User: The target is a nuclear transport factor 2 family protein from Pseudomonadota.
Target sequence: MFPWIRLATTAALATVLFSPAAWSATGGKDAADAAAVVTAFNAAVTGRDLEKATAYFAPGSVQFSLRPAHPGTGGEQSESLTTELRTHWMMVGSVLISATKVYSRKAEILDTRAEGDIATVWTKVTTVTERADKAEKKTDAFVEVYLMVRKDDRWMIGAIVDNRRPNDVGIGKP
Starting minibinder: NEKVRILRDALYYIWDNYLDSDADNPEERKRTMIEALRRLLEYIDSNPSLFSGEYKDDMDEVKSDIEELLAYLESE
Every structure and binding outcome here comes from computation, not experiment.

Is the N25D variant predicted to bind the target worse?

Model: No, about equally, so the starting design remains the current lead. Binder loop residue 25 hydrogen-bonds to target D133 backbone to backbone, which aspartate does as well as asparagine. The pose shifts, and binder Y43 gains a hydrogen bond to target T87.

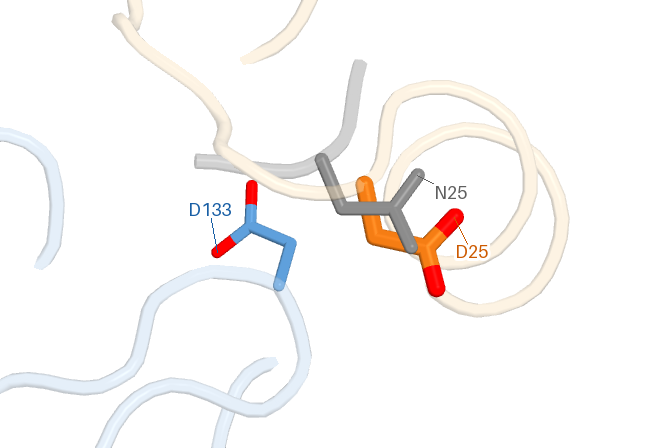
N25D beside target D133, with the old side chain gray, the new one orange and target residues blue. These views use one predicted model apiece and draw its polar contacts as dashes; the text goes by what most predictions agree on, which may be fewer bonds.

User: I'm thinking about D9Q. Worth it?

Model: Not for binding; no change is expected, and it is left out. In the binder's first helix, D9 rests against target T73, while glutamine only grazes target H70 and E76. The original contact probably contributes little.

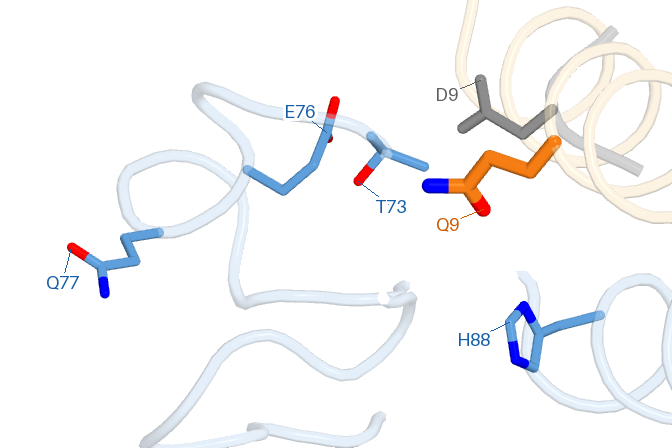
D9Q with target T73, E76, Q77 and H88.

User: Is predicted binding stronger or weaker with L50F?

Model: Stronger, making this candidate the current lead. Binder loop residue L50 has no stable target contact, but phenylalanine reaches target M91, and binder E2 adds contact with target T82. Aromatic rings pair well with methionine, which may explain the gain.

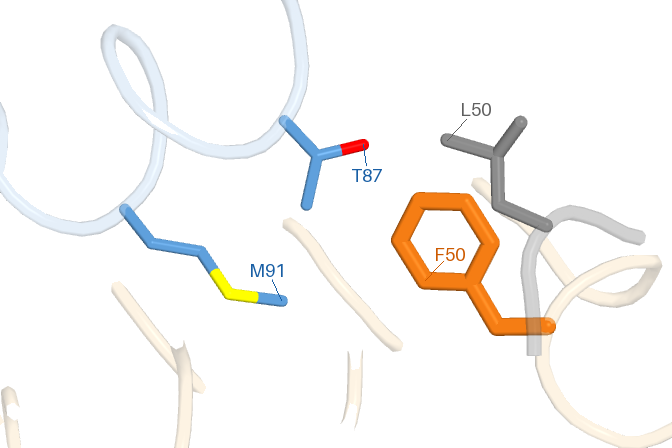
L50F with target T87 and M91.

User: Tell me whether E2D+Y13V+R39W gains or loses affinity.

Model: It loses a great deal of predicted affinity and is set aside. In the first helix, the shorter D2 keeps hydrogen bonds to target T83 but loses E84, while V13 trades tyrosine's packing on target H70 and V95 for I171. In the second, W39 lies against target M90 and S94 without arginine's hydrogen bond to S98. Any of these losses could matter.

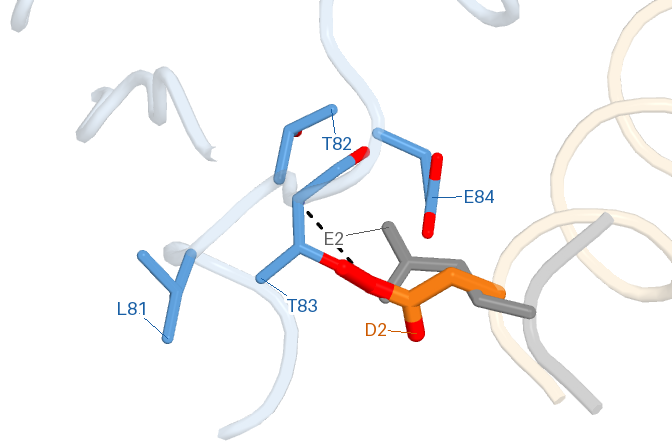
E2D with target L81, T82, T83 and E84.

User: Which direction does binding move with K3Y?

Model: Downward in the prediction, so K3 stays. This first-helix lysine forms a salt bridge with target E84. Tyrosine hydrogen-bonds to E84 and touches target T87, but binder E2 leaves target T82 and approaches the like-charged E79. The bulky ring may unsettle this end of the helix.

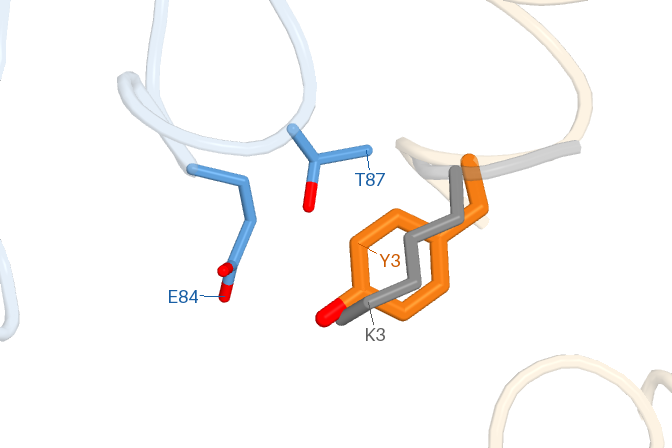
K3Y with target E84 and T87.

User: What's the binding outcome of N25A+Y43E?

Model: A large predicted reduction, with no reliable pose, so neither is kept. In the current lead, binder N25 bonds to target D133 through its backbone, and second-helix Y43 covers target M90 and M91. Putting a charge against those methionines is plausibly costly, though its effect is not isolated.

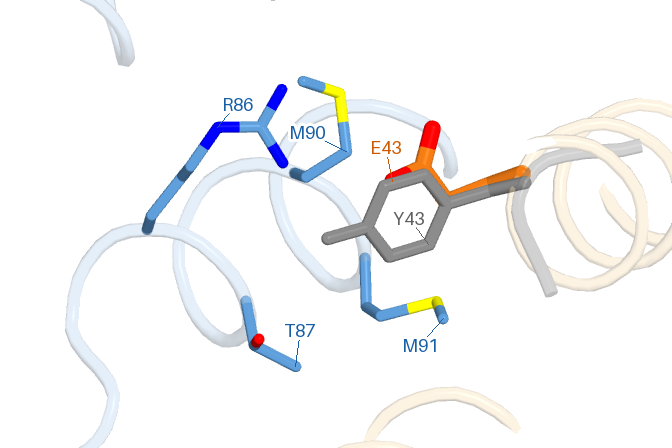
Y43E with target R86, T87, M90 and M91.

User: Is D20P+N25Y+E28D going to bind worse?

Model: Yes, far worse by prediction, and it is dropped. The current lead has a salt bridge from binder D20 to target R131, N25 bonded to target D133, and E28 against target A132 and D133. Proline removes a charge and restricts the loop, but with no trustworthy pose the cause stays uncertain.

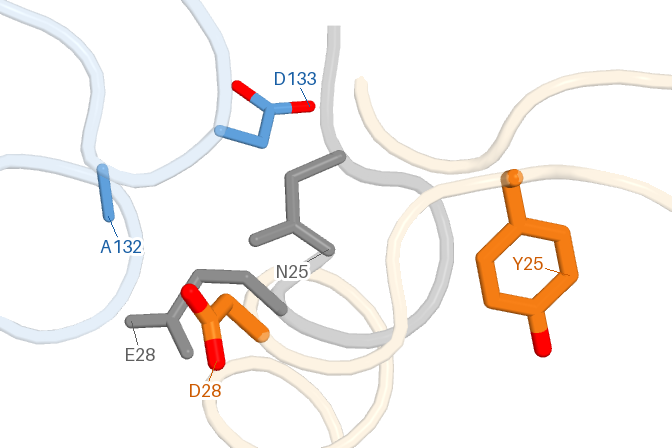
E28D and N25Y near target A132 and D133, with the variant laid onto the earlier design's pose.

User: Is D24G+E35I worth trying?

Model: Probably not; binding is predicted to fall sharply, and the lead is unchanged. Binder D24 hydrogen-bonds to the backbone of target D133 and A135 and touches K134, while second-helix E35 meets target S98. Glycine might loosen that loop, but the candidate has no dependable pose to confirm it.

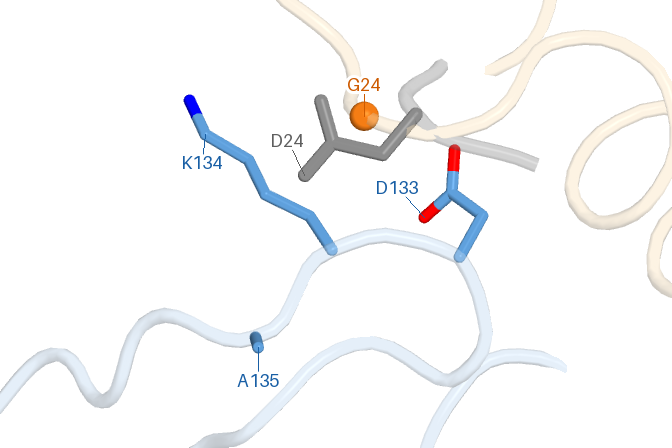
D24G with target D133, K134 and A135.

User: Pick the word for E2L+I6F: stronger or weaker?

Model: Weaker, by a wide predicted margin, so both are discarded. Leucine cannot make binder E2's side-chain hydrogen bonds around target T83. Further along the helix, F6 keeps isoleucine's contacts with target H88 and M91 and adds H70. Yet binder F50 leaves target M91 and the bridge from binder D20 to target R131 breaks, suggesting wider disruption.

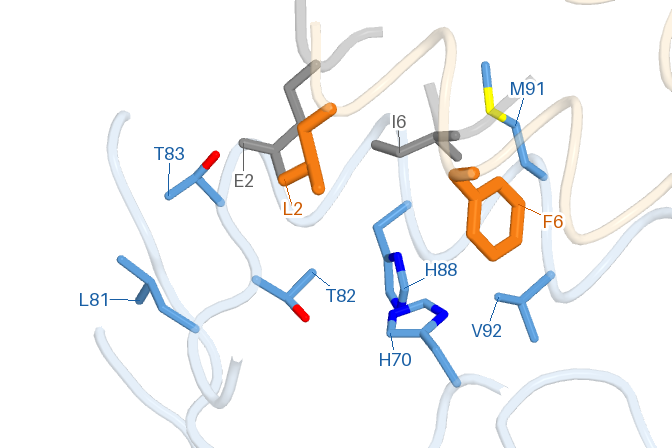
I6F and E2L with target H70, T83, H88 and M91 among the residues drawn.

User: Does I14V+R29K gain or lose affinity?

Model: It gains predicted affinity and becomes the current lead. First-helix V14 still touches target V95, and second-helix K29, like arginine, meets target D133 close to the positive R131. Binder Y13 newly reaches target P71. Such similar contacts do not reveal which substitution helps.

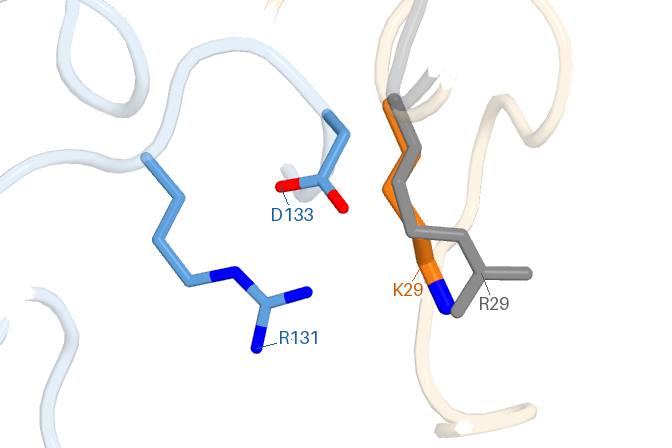
R29K with target R131 and D133.

User: Which way does binding move with T32A?

Model: Upward in the prediction, so A32 joins the current lead. In the second helix, threonine presses on target S98, whereas alanine just brushes S98, A99 and A132. Binder Y13 also loses target P71. The contacts don't explain the gain, though alanine's preference for helices may contribute.

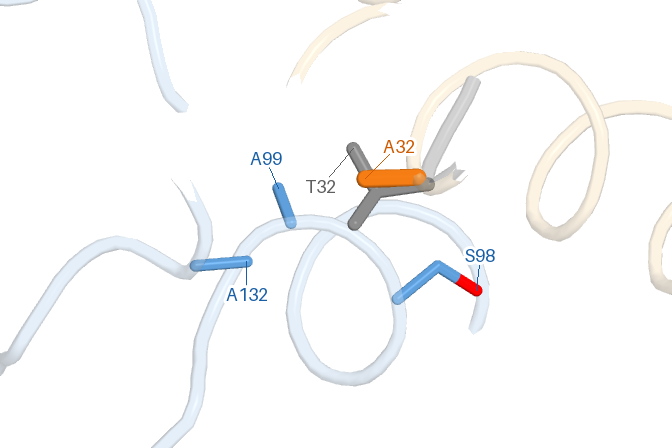
T32A with target S98, A99 and A132.

User: What comes of K3V+Y12N?

Model: No meaningful shift is predicted, and the current lead stands. Binder V3 keeps contact with target E84 and T87 without the salt bridge, and first-helix residue 12 has no lasting contact either way. The bridge therefore looks dispensable, suggesting that K3Y suffers from its bulk.

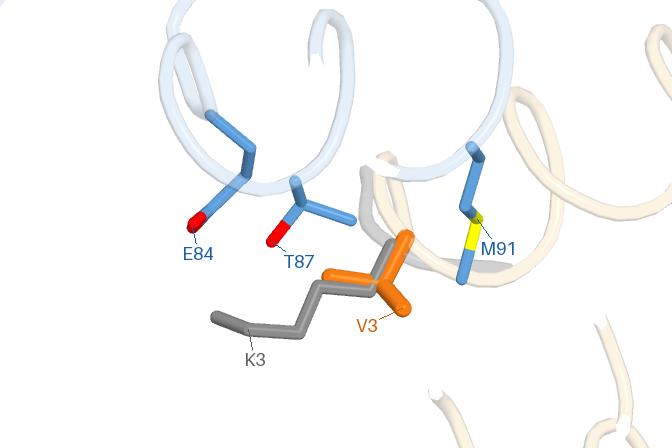
K3V with target E84, T87 and M91.

User: Will V14F bind worse?

Model: Yes, much worse in the model, so V14 stays. Phenylalanine still meets target V95, and binder S21 and D22 gain hydrogen bonds to target R131. However, binder E2 loses packing on target T82 and T83, and K3 on T87. The ring may be too large for the helix to seat properly.

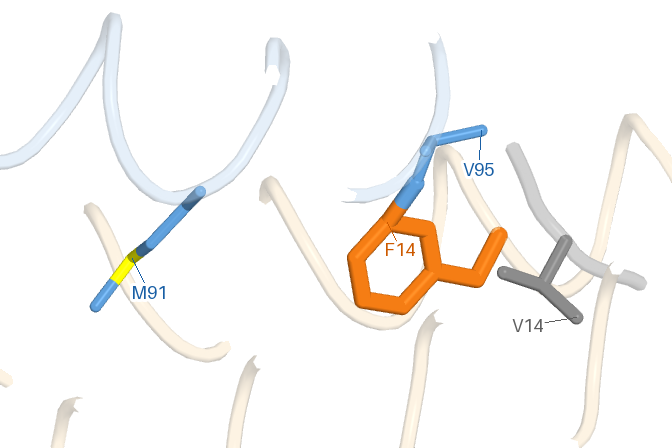
V14F with target M91 and V95.

User: How about L7F+A10I? Worth it?

Model: Probably not; a steep fall in binding is predicted, and neither carries forward. In the first helix, F7 retains leucine's contact with target M91, and I10 presses on target M91, V92 and V95, where alanine makes only light contact. Binder V14 and L40 lose target V95, and M33 loses A99, as if the added bulk props the surfaces apart.

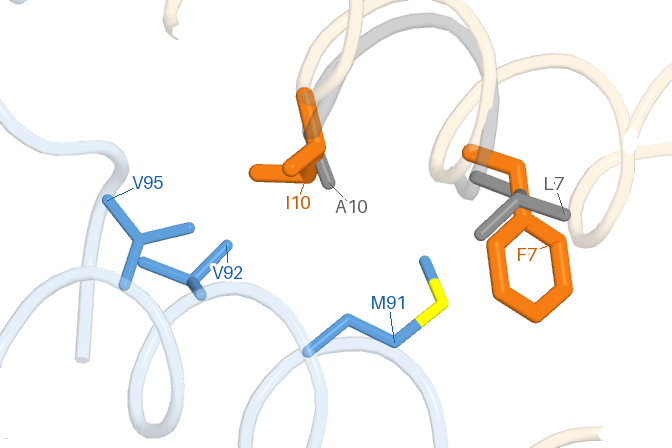
A10I and L7F with target M91, V92 and V95.

User: Stronger or weaker with Y12N+N17I+M33L?

Model: Stronger, as predicted, and all three enter the current lead. Binder N12 grazes target H70, I17 swaps faint contacts with target V169 and I171 for T73, V95, A99 and R131, and L33 gives up methionine's contact with target A99. Elsewhere, binder A10 gains target V92, Y13 gains L96, and D9 hydrogen-bonds to the target's S78 backbone. The first helix may sit better, but no single substitution can be credited.

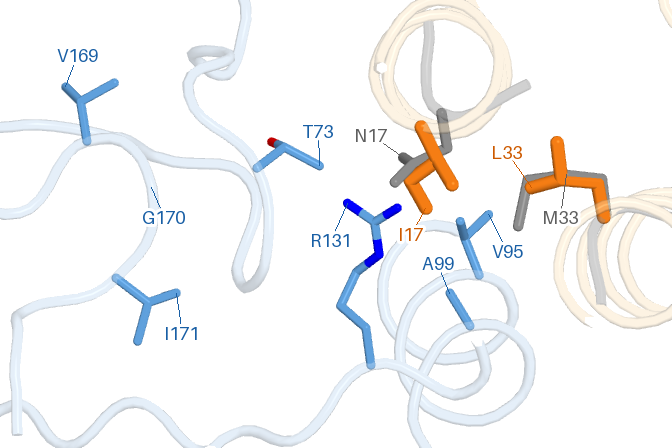
N17I and M33L with target residues including T73, V95, A99 and R131.

User: Tell me whether E2R+Y13T gains or loses affinity.

Model: It loses heavily in the prediction and is not kept. Binder R2 touches target E84 but lacks the hydrogen bond to the T83 backbone. Binder Y13 spans target H70, P71, T73, V92, V95 and L96 and hydrogen-bonds to the P71 backbone; threonine retains only V95 and L96, and the pose shifts. As with Y13V, a small side chain probably underfills this site, though both candidates also change position 2.

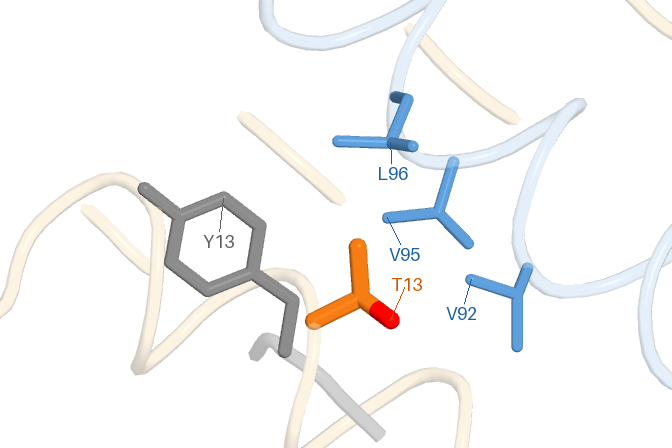
Y13T with target V92, V95 and L96, the old binder laid onto the new pose.

User: Where does binding go with I6T+A10L+I17R?

Model: Far downward in the model, leaving the current lead in place. Binder T6 loses isoleucine's packing on target T87, H88 and M91, while L10 adds bulk against target M91, V92 and V95. In a different pose, binder R17 forms a salt bridge with target D162 but lies near the like-charged R67 and R164. The hydrophobic fit seems disrupted.

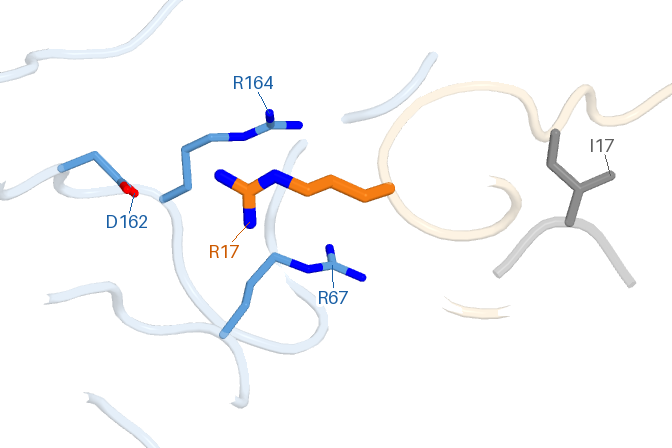
I17R with target R67, D162 and R164, the old binder laid onto the new pose.

User: What's the outcome of D16N+E28V+L40K?

Model: A large predicted reduction, with no credible pose, so it is dropped. In the current lead, binder D16 hydrogen-bonds to target H70, E28 meets target A132 and D133, and L40 covers target M91 and V95. Burying lysine on that nonpolar patch is a likely cost, though the other substitutions may contribute.

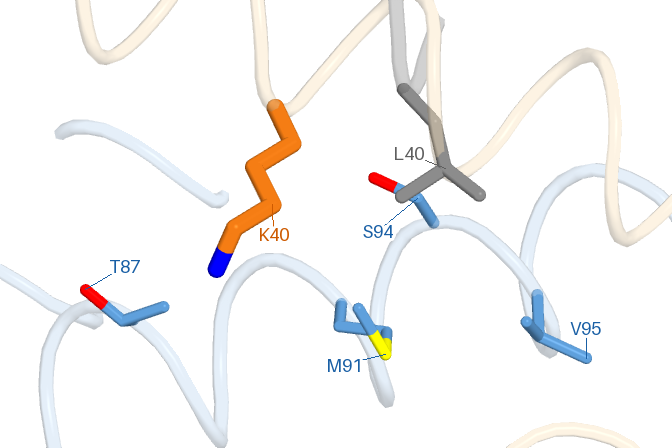
L40K with target T87, M91, S94 and V95.

User: Which design comes out best, and what does this target want?

Model: The best carries Y12N+I14V+N17I+R29K+T32A+M33L+L50F. It has a confidently modelled interface and is predicted to bind far better than the start.
Final sequence: NEKVRILRDALNYVWDIYLDSDADNPEEKKRALIEALRRLLEYIDSNPSFFSGEYKDDMDEVKSDIEELLAYLESE

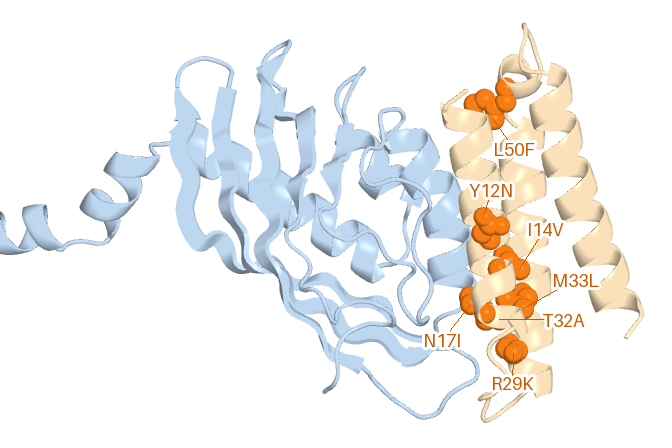
The final complex, with the target pale blue, the binder pale orange and side chains that differ from the start as orange spheres.

The predictions favor close hydrophobic cover of the target helix around M91 and V95, supplied by binder I6, L7, L40, Y43 and F50. They favor small side chains at binder positions 10, 14 and 32, and a large aromatic at 13 reaching target H70, P71 and L96.

Around that core, they favor keeping the binder's polar contacts: E2 with target T83, D16 with H70, R39 with S98, D20 with R131 and K134, and the D24 and N25 backbone with D133. They disfavor bulky residues at binder positions 3, 7, 10 and 14, shrinking Y13, and charges at 40 or 43. Much of this rests on combined substitutions, so the clearest single preferences are phenylalanine at 50, alanine at 32, and avoiding tyrosine at 3 and phenylalanine at 14.